Designing an antibody against an acidic surface of a DUF910 protein

An acidic helix beside an exposed strand sets a binder two chemical tasks. Carboxylates that give up their water need charged or hydrogen-bonding partners, while the strand's backbone needs a matching backbone, precisely aligned. The target here, a DUF910 family protein from Brevibacillus, presents both, with a few nonpolar side chains among them.

The target sequence is: MKINPNEFDLKAFLHRFGLVIYTGDPEGDLLLIEDEIRELYELNVIDKEEFIEAMSALRSKRKAEGRE

The starting binder, an antibody Fv, is: VH: QVQLQESGPGLVKPSETLSLTCTVSGGSISSAGSVWGWIRQPPGKGLEWIGSIYSSGTTKYNPSLKSRVTISVDTSKNQFSLKMNSMTAADTAVYYCARSGRQRDSDGTTYVFGPFGYWGQGTLVTVSS VL: QSALTQPPSVSGAPGQRVAISCTGSSANIGASNNVHWYQQLPRTAPKLLIYGNSNRDSGVPDRFSGSQSGTSASLVITGLQPEDEADYFCQSYDSSLRAYVFGTGTKVTVL

The predicted pose of the binder on its target:
Amino acid sequence: MKINPNEFDLKAFLHRFGLVIYTGDPEGDLLLIEDEIRELYELNVIDKEEFIEAMSALRSKRKAEGRE
Amino acid sequence: QVQLQESGPGLVKPSETLSLTCTVSGGSISSAGSVWGWIRQPPGKGLEWIGSIYSSGTTKYNPSLKSRVTISVDTSKNQFSLKMNSMTAADTAVYYCARSGRQRDSDGTTYVFGPFGYWGQGTLVTVSS
Amino acid sequence: QSALTQPPSVSGAPGQRVAISCTGSSANIGASNNVHWYQQLPRTAPKLLIYGNSNRDSGVPDRFSGSQSGTSASLVITGLQPEDEADYFCQSYDSSLRAYVFGTGTKVTVL
């Protein structure tokens, strides 16, 4: 259960669009996820607010995976 | 349906640069959510990941090879390439290109999995004077 | 130096069961990084067989199964067939090296 109400649930978000991404490289998976989110926005499948929220959540997870 | 084909010279002199190209057919190299990789296999030995490039243009390299490897994409030719500097006899191997796996299940969900879901046939590169 | 260790060879008669172990560490399989398995028939490119520890790729017979526990993984072939004679490689991601690592490979011989 997530405690941080500001954190967007990336797994649930992608699943709404029929996508499951899991290559086994956590950092690489985030690169693939970013690519899919950008395409959804470019195709007008998601609006600007959803795009900003998803990208913010993605960047937060990327910082946690990188730790450097 | 996606098919990958390696091309390049089969013989490289020591200290020279290897240049290989992977031509992609049956799909676009720019497709979202794709990772494209290079793997090698010395004769009679195991597999070694060289590096990968994501459709975003981001690259990741095997740290043991990073100083002499460059992977790039030419979207106009639907190709990605490997350059490896300072070749030695130890670099003699079959070189494969590969793409991440992608499968749609019966309920319409698309899974992107494993970085090496589709492989080219491989090309032997021999380093010899 | 491979991060994943496999037995060099296993053998069985047609119809028998063989198991191939893939031993890793806390940095790869033990870090909950998925294990993938590849079949390499003689003089051919590797072909994805099992992804995500236990999922068969399209067209792979159900006599192939994969599992993972702790820092190790296993590929089991039941009802062994002559066409299963090949090299088999496990593969995972090593979080410490930040690299994809392959197992040492196992030759399956059908007697």

None of these binders has been made or assayed, and every structure and outcome is a computed prediction. Heavy and light chain residues carry the prefixes H: and L:, target residues carry none, and numbering runs sequentially along each chain.

At the start, the third heavy loop pairs its backbone with Gly18, Val20 and Tyr22, along the target's strand. The other two heavy loops face the helix bearing Leu31, Leu32, Asp35, Glu36 and Glu39, and the light chain covers the turn around Thr23 and Asp25. Each trial modifies the running best, initially this design.

Trial 1 assesses asparagine in place of H:Tyr54 and tryptophan in place of H:Arg102; the binder is predicted to fall far short of the running best. The tyrosine, in the second heavy loop, lies against Gly28, Leu31 and Leu32, and the arginine, in the third, forms a salt bridge with Glu36. The variant cannot be placed reliably on the target, and either the lost ring or the lost charge could be responsible.

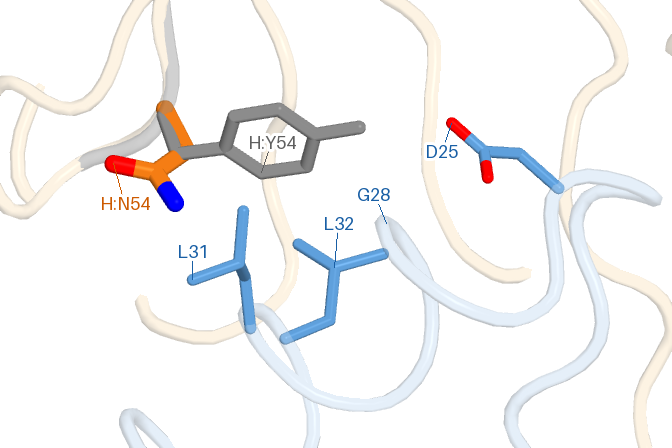
Asparagine in place of H:Tyr54, overlaid on the earlier pose near Gly28, Leu31 and Leu32, with the old side chain gray, the new one orange and target residues blue. The close-ups each come from a single predicted structure, whose polar contacts are dashed; a bond that most other predictions lack is treated as absent in the text.

In trial 2, the variant with leucine in place of H:Tyr54 and isoleucine in place of H:Thr110 is predicted to bind much worse. The threonine, in the third heavy loop, makes backbone hydrogen bonds with Gly18 and Val20 and touches Leu19. No dependable structure of the new complex emerges. Leucine may cover the helix less well than a flat ring does, but the two swaps cannot be separated.

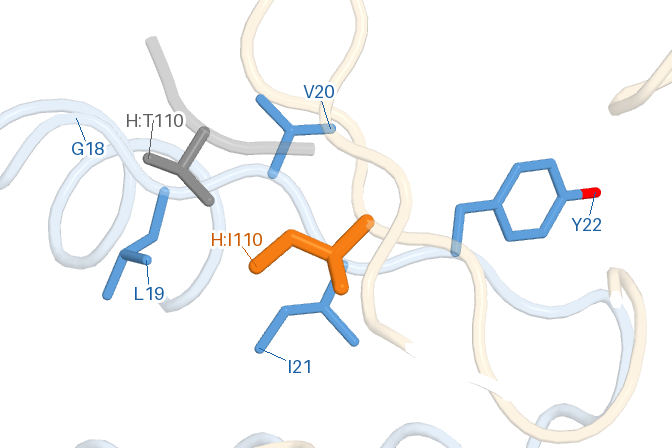
Isoleucine in place of H:Thr110, overlaid on the earlier pose beside Gly18 through Tyr22.

In trial 3, binding with glycine in place of L:Asn34 and arginine in place of L:Tyr93 is predicted to be about the same. In the first light loop, glycine exchanges contact with Tyr22 for a backbone hydrogen bond to it. In the third, arginine gives up the tyrosine's spread over Gly24, Asp25 and Pro26 for a salt bridge with Asp25, which plausibly compensates. L:Arg98 loses its bridge to Glu68. Neither swap is kept.

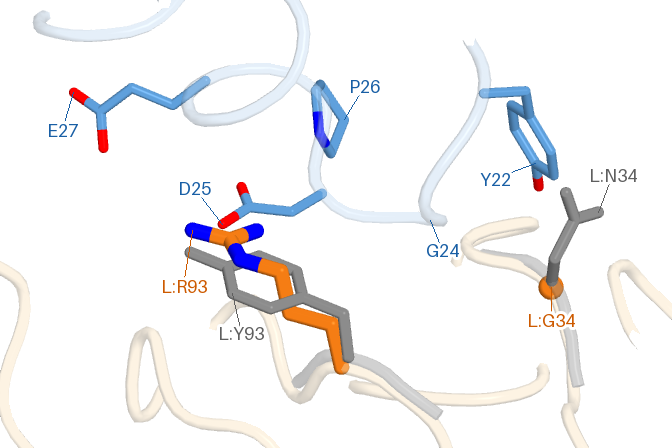
Arginine in place of L:Tyr93 and glycine in place of L:Asn34, with Tyr22, Gly24, Asp25 and Pro26.

With leucine in place of L:Tyr100, in trial 4, predicted affinity drops sharply. This tyrosine of the third light loop rests against Asp25, and without it the binding geometry becomes uncertain. Because the swap stands alone, the loss belongs to this position. A reasonable inference is that the polar turn suits a ring with a hydroxyl better than a branched hydrocarbon.

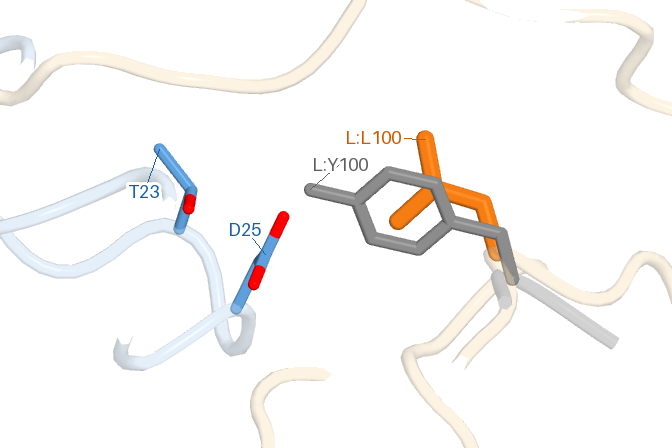
Leucine in place of L:Tyr100, with Thr23 and Asp25.

Trial 5 puts leucine in place of L:Tyr93: a large predicted impairment. The tyrosine spans Gly24, Asp25 and Pro26, whereas the variant has no trustworthy placement. Arginine is tolerated here in trial 3, albeit with a second swap, so the position may need a side chain that can reach the acidic turn with a polar group.

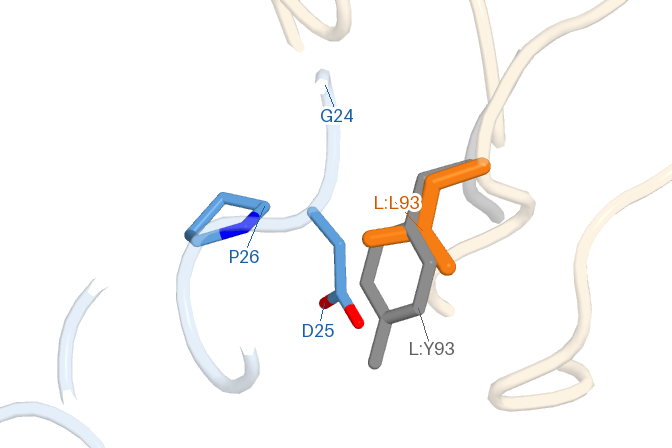
Leucine in place of L:Tyr93, with Gly24, Asp25 and Pro26.

The binder of trial 6, with alanine in place of H:Tyr54 and isoleucine in place of H:Ser55, is expected to bind far less avidly than the running best. Alanine removes the ring covering Gly28, Leu31 and Leu32, and isoleucine lacks the hydroxyl that bonds to Asp35. The new contacts cannot be determined. Every replacement of H:Tyr54 has accompanied a large loss, which suggests that the ring matters, although none is tested alone.

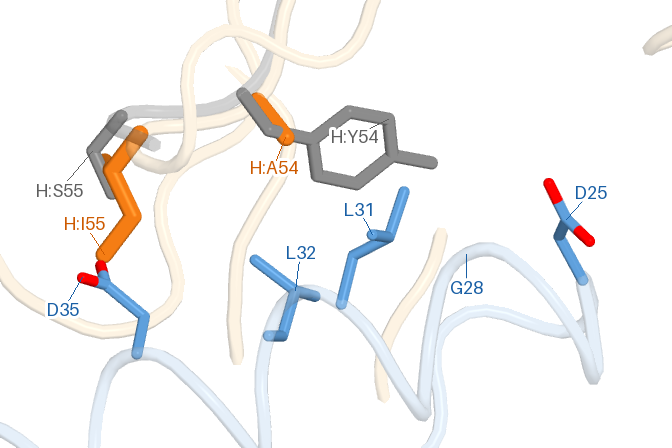
Alanine in place of H:Tyr54 and isoleucine in place of H:Ser55, overlaid on the earlier pose near Leu31, Leu32 and Asp35.

Trial 7 assesses lysine in place of H:Ala32 and tyrosine in place of H:Thr110; the binder is predicted to underperform the running best. The alanine, in the first heavy loop, touches Asp35 and Glu39, but lysine touches only Glu39 and forms no salt bridge. Tyrosine preserves the threonine's strand contacts. Elsewhere H:Val35 meets Leu32, and the L:Arg98 bridge to Glu68 disappears. A positive charge near acids does not necessarily pair with them.

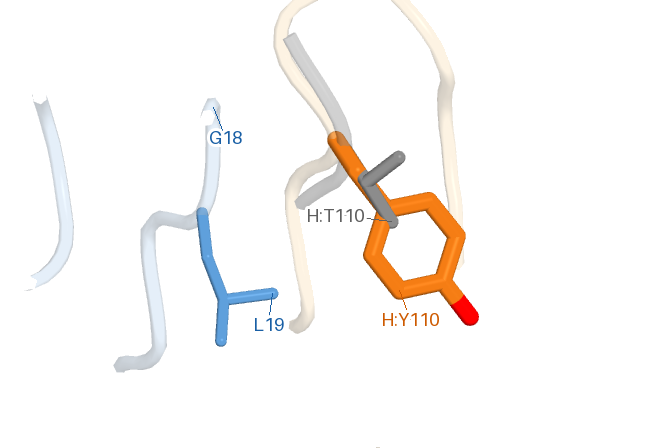
Tyrosine in place of H:Thr110, with Gly18 and Leu19.

In trial 8, the variant with isoleucine in place of H:Ala32 and leucine in place of H:Arg102 is predicted to bind far worse. The original residues meet Asp35, Glu39 and Glu36, the last through a salt bridge. No reliable arrangement is found for the variant. Presenting larger hydrocarbons to these carboxylates while removing a countercharge is a likely cause.

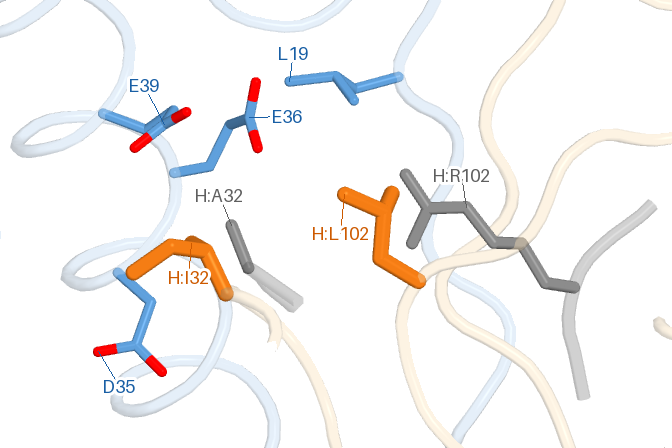
Isoleucine in place of H:Ala32 and leucine in place of H:Arg102, with Asp35, Glu36 and Glu39.

In trial 9, modelled binding with leucine in place of H:Gly33 and methionine in place of L:Asn33 is essentially unchanged. Each sits in its chain's first loop. Leucine trades the glycine's backbone hydrogen bond to Asp35 for contact with Leu19 and Leu32, methionine settles against the previously grazed Pro26, and H:Val35 reaches Leu32. However, H:Ala32 leaves Asp35 and Glu39, and H:Arg102 loses Glu36. Gains and losses appear to cancel, and the running best stands.

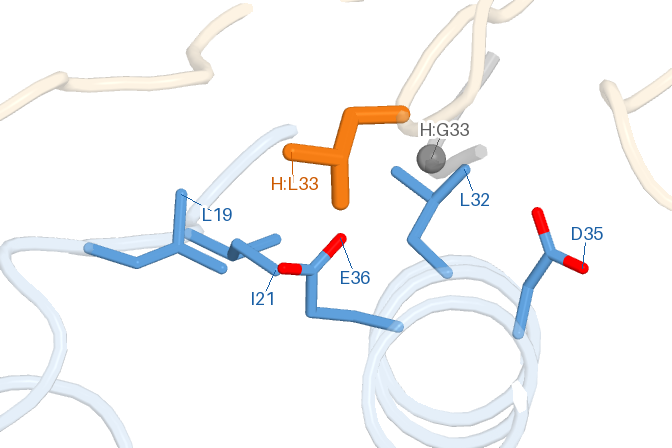
Leucine in place of H:Gly33, with Leu19, Leu32 and Asp35.

With tryptophan in place of H:Gly33 and lysine in place of H:Arg102, in trial 10, computed affinity falls steeply. The original residues bond to Asp35 and Glu36 respectively, and the new complex is too uncertain to inspect. Tryptophan may be too bulky where leucine can be accommodated, or lysine may keep the arginine's charge without matching its reach.

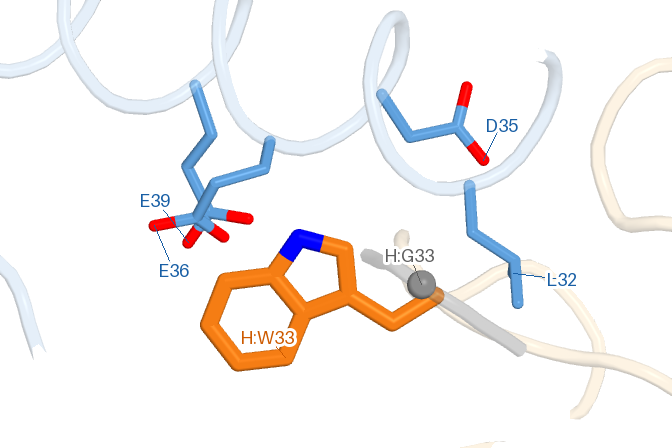
Tryptophan in place of H:Gly33, with Leu32, Asp35, Glu36 and Glu39.

Trial 11 puts histidine in place of H:Ala32 and tyrosine in place of H:Thr110: a predicted impairment. Histidine keeps the alanine's contacts, adds Glu36 and hydrogen-bonds to Asp35. Tyrosine bonds to His15 but cedes the backbone pairing with Gly18 and Val20 to H:Tyr111, while H:Val112 loses its hold on Val20 and Ile21. Disturbance along the strand may outweigh any gain at the helix.

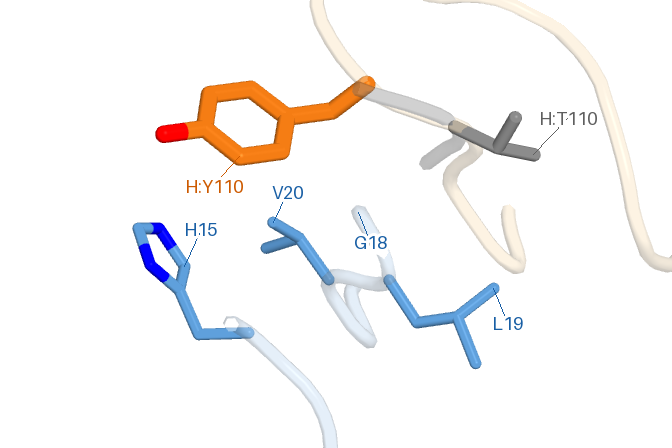
Tyrosine in place of H:Thr110, with His15, Gly18, Leu19 and Val20.

The binder of trial 12, with valine in place of H:Thr109 and leucine in place of H:Thr110, is expected to bind less avidly than the running best. Valine firms up a marginal contact with Gly18, and leucine retains the backbone bonds and the contact with Leu19. The L:Arg98 bridge to Glu68 is lost, but that also happens without a net penalty in trial 3. The contacts therefore leave this decline unexplained.

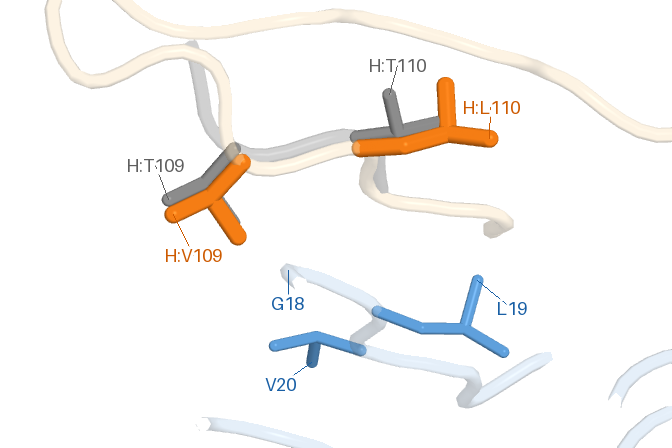
Leucine in place of H:Thr110 and valine in place of H:Thr109, with Gly18, Leu19 and Val20.

Trial 13 assesses isoleucine in place of H:Thr58; the binder is predicted to underperform the running best. Both side chains touch Leu31 from the second heavy loop. H:Gly33 gains a backbone hydrogen bond to Glu36, while H:Ala32 loses Asp35 and L:Arg98 loses its Glu68 bridge. These scattered changes give no clear cause, but a greasier side chain beside a target leucine is evidently no guarantee of improvement.

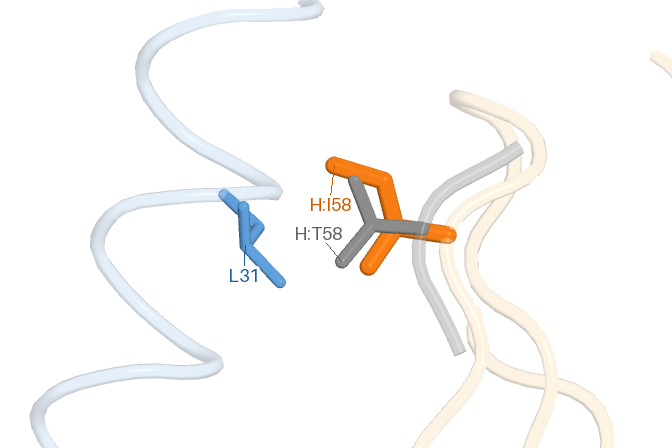
Isoleucine in place of H:Thr58, with Leu31.

In trial 14, the variant with threonine in place of H:Val112 and lysine in place of L:Arg98 is predicted to bind about as well. Threonine resembles valine in shape and keeps both its backbone bonds to Val20 and Tyr22 and its contact with Ile21. Lysine, in the third light loop, retains neither of the arginine's bridges to Glu27 and Glu68, suggesting that these contribute little. The starting design remains the running best.

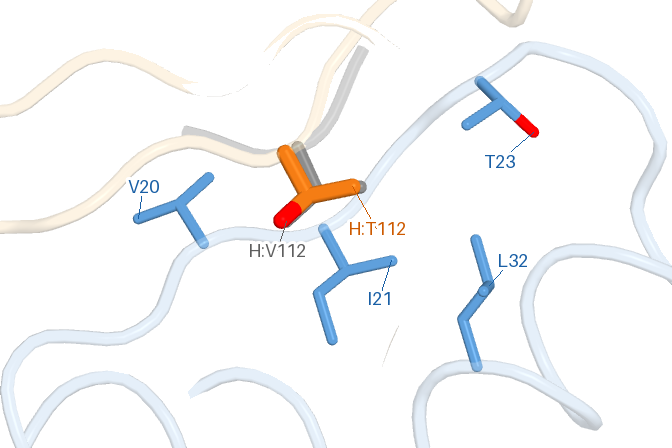
Threonine in place of H:Val112, with Val20, Ile21, Thr23 and Leu32.

In trial 15, binding with alanine in place of L:His36 is predicted to be stronger. The histidine, in the first light loop, hydrogen-bonds to the backbone of Thr23, whereas alanine makes no lasting contact. L:Tyr100 now bonds to both the backbone and the side chain of Thr23, so removing the histidine seems to admit a better partner. The gain comes despite the loss of the L:Arg98 bridge to Glu68, and this variant becomes the running best.

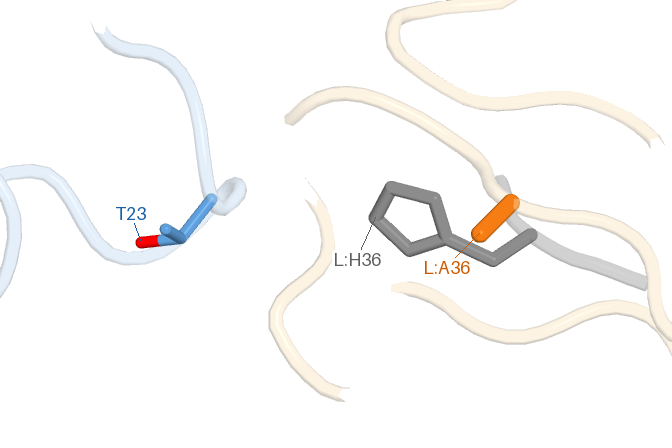
Alanine in place of L:His36, with Thr23.

With arginine in place of H:Lys60 and lysine in place of H:Tyr111, in trial 16, predicted affinity rises. Arginine, in the second heavy loop, keeps the salt bridges to Asp25 and Glu27 and also reaches Leu31. Where the tyrosine leans on Val20, lysine lies along Leu19 and bridges to Glu36 and Glu39. The strand pairing shifts too: H:Lys111 takes over the backbone bonds of H:Thr110, and H:Phe113 replaces H:Val112 in bonding to Val20 while touching Ile21. This alignment may let one residue serve both strand and helix, although neither swap can be credited alone. Both are carried forward.

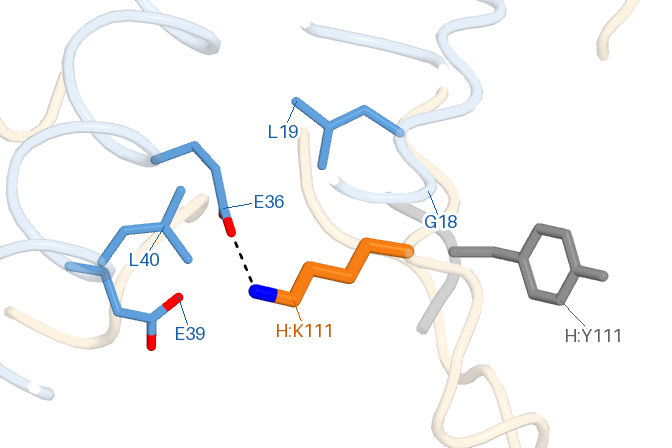
Lysine in place of H:Tyr111, with the old binder overlaid on the new pose near Gly18, Leu19, Glu36 and Glu39.

Trial 17 puts asparagine in place of H:Ala32 and leucine in place of H:Gly114: a predicted improvement. The alanine by now touches only Glu39, but asparagine also meets Asp35 and hydrogen-bonds to Glu36 and Glu39. In the third heavy loop, leucine rests against Tyr22, which glycine only skims. H:Arg102 gains bridges to Glu36 and Glu39, H:Pro115 takes over side-chain contact with Tyr22 from H:Val112, and H:Gly33 loses its bond to Asp35. An amide among acids and a hydrocarbon against a ring could each help, and both swaps are kept.

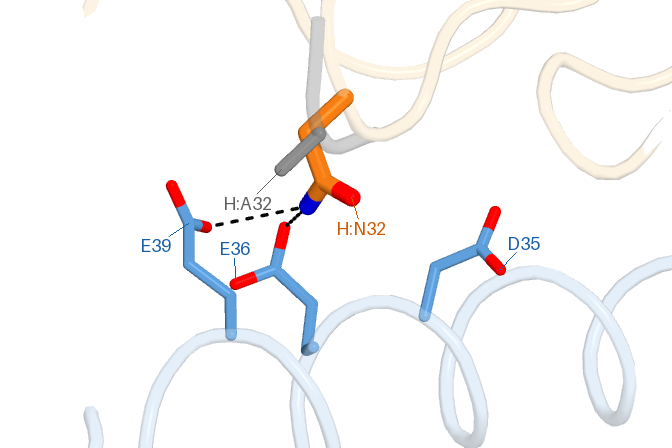
Asparagine in place of H:Ala32, with Asp35, Glu36 and Glu39.

The binder of trial 18, with glutamate in place of H:Ser56 and threonine in place of H:Leu114, is expected to bind about as avidly as the running best. Glutamate, like serine, stays at the fringe near Asp35, and threonine only brushes Tyr22 and Thr23. H:Val112 replaces H:Pro115 against Tyr22, H:Arg60 shifts from Leu31 toward Asp25, and L:Tyr93 loses a hydrogen bond to Glu27. The leucine thus seems dispensable, perhaps because a neighbour can cover Tyr22. Neither swap is kept.

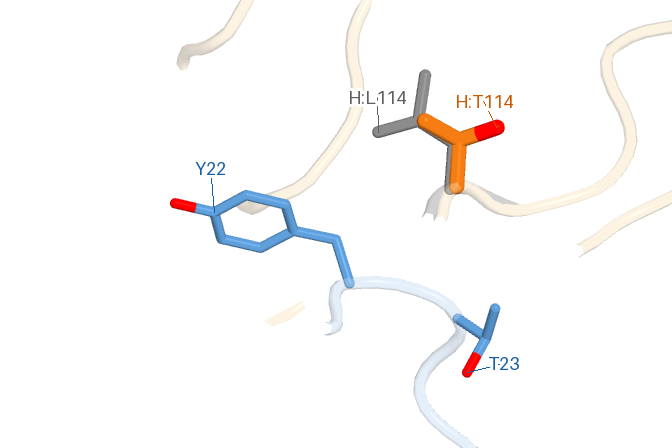
Threonine in place of H:Leu114, with Tyr22 and Thr23.

The best design overall comes from trial 17 and carries L:Ala36, H:Arg60, H:Lys111, H:Asn32 and H:Leu114. It is predicted to bind far better than the starting design, with moderate confidence in the modelled interface.

Its sequence is: VH: QVQLQESGPGLVKPSETLSLTCTVSGGSISSNGSVWGWIRQPPGKGLEWIGSIYSSGTTRYNPSLKSRVTISVDTSKNQFSLKMNSMTAADTAVYYCARSGRQRDSDGTTKVFLPFGYWGQGTLVTVSS VL: QSALTQPPSVSGAPGQRVAISCTGSSANIGASNNVAWYQQLPRTAPKLLIYGNSNRDSGVPDRFSGSQSGTSASLVITGLQPEDEADYFCQSYDSSLRAYVFGTGTKVTVL

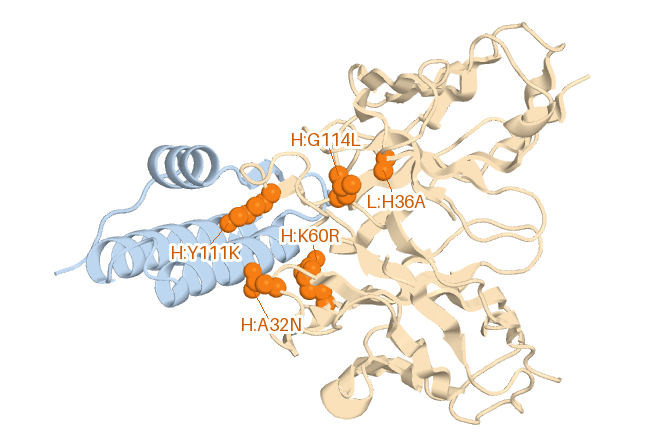
The whole final complex, with the target pale blue, the binder pale orange and the side chains that differ from the start as orange spheres.

The predictions favor a binder that pairs with the target's strand while answering its acids with positive charges and hydrogen-bond donors. H:Lys111 and H:Phe113 supply the backbone pairing with Gly18, Val20 and Tyr22. H:Asn32, H:Ser55, H:Arg102 and H:Lys111 address the cluster of Asp35, Glu36 and Glu39, and H:Arg60 addresses Asp25 and Glu27. The nonpolar patch takes aromatic rings, with H:Tyr54 over Leu31 and Leu32 and H:Phe113 against Leu19, Ile21 and Leu32. At the turn, the favored arrangement is L:Tyr100 with a small residue at L:36, and tyrosine or possibly arginine at L:93.

The clearest things to avoid are leucine in place of L:Tyr93 or L:Tyr100 and isoleucine in place of H:Thr58, each unfavorable alone. Paired swaps also argue, less decisively, against replacing H:Tyr54 or H:Arg102, enlarging H:Thr110, or putting a very bulky residue at H:33.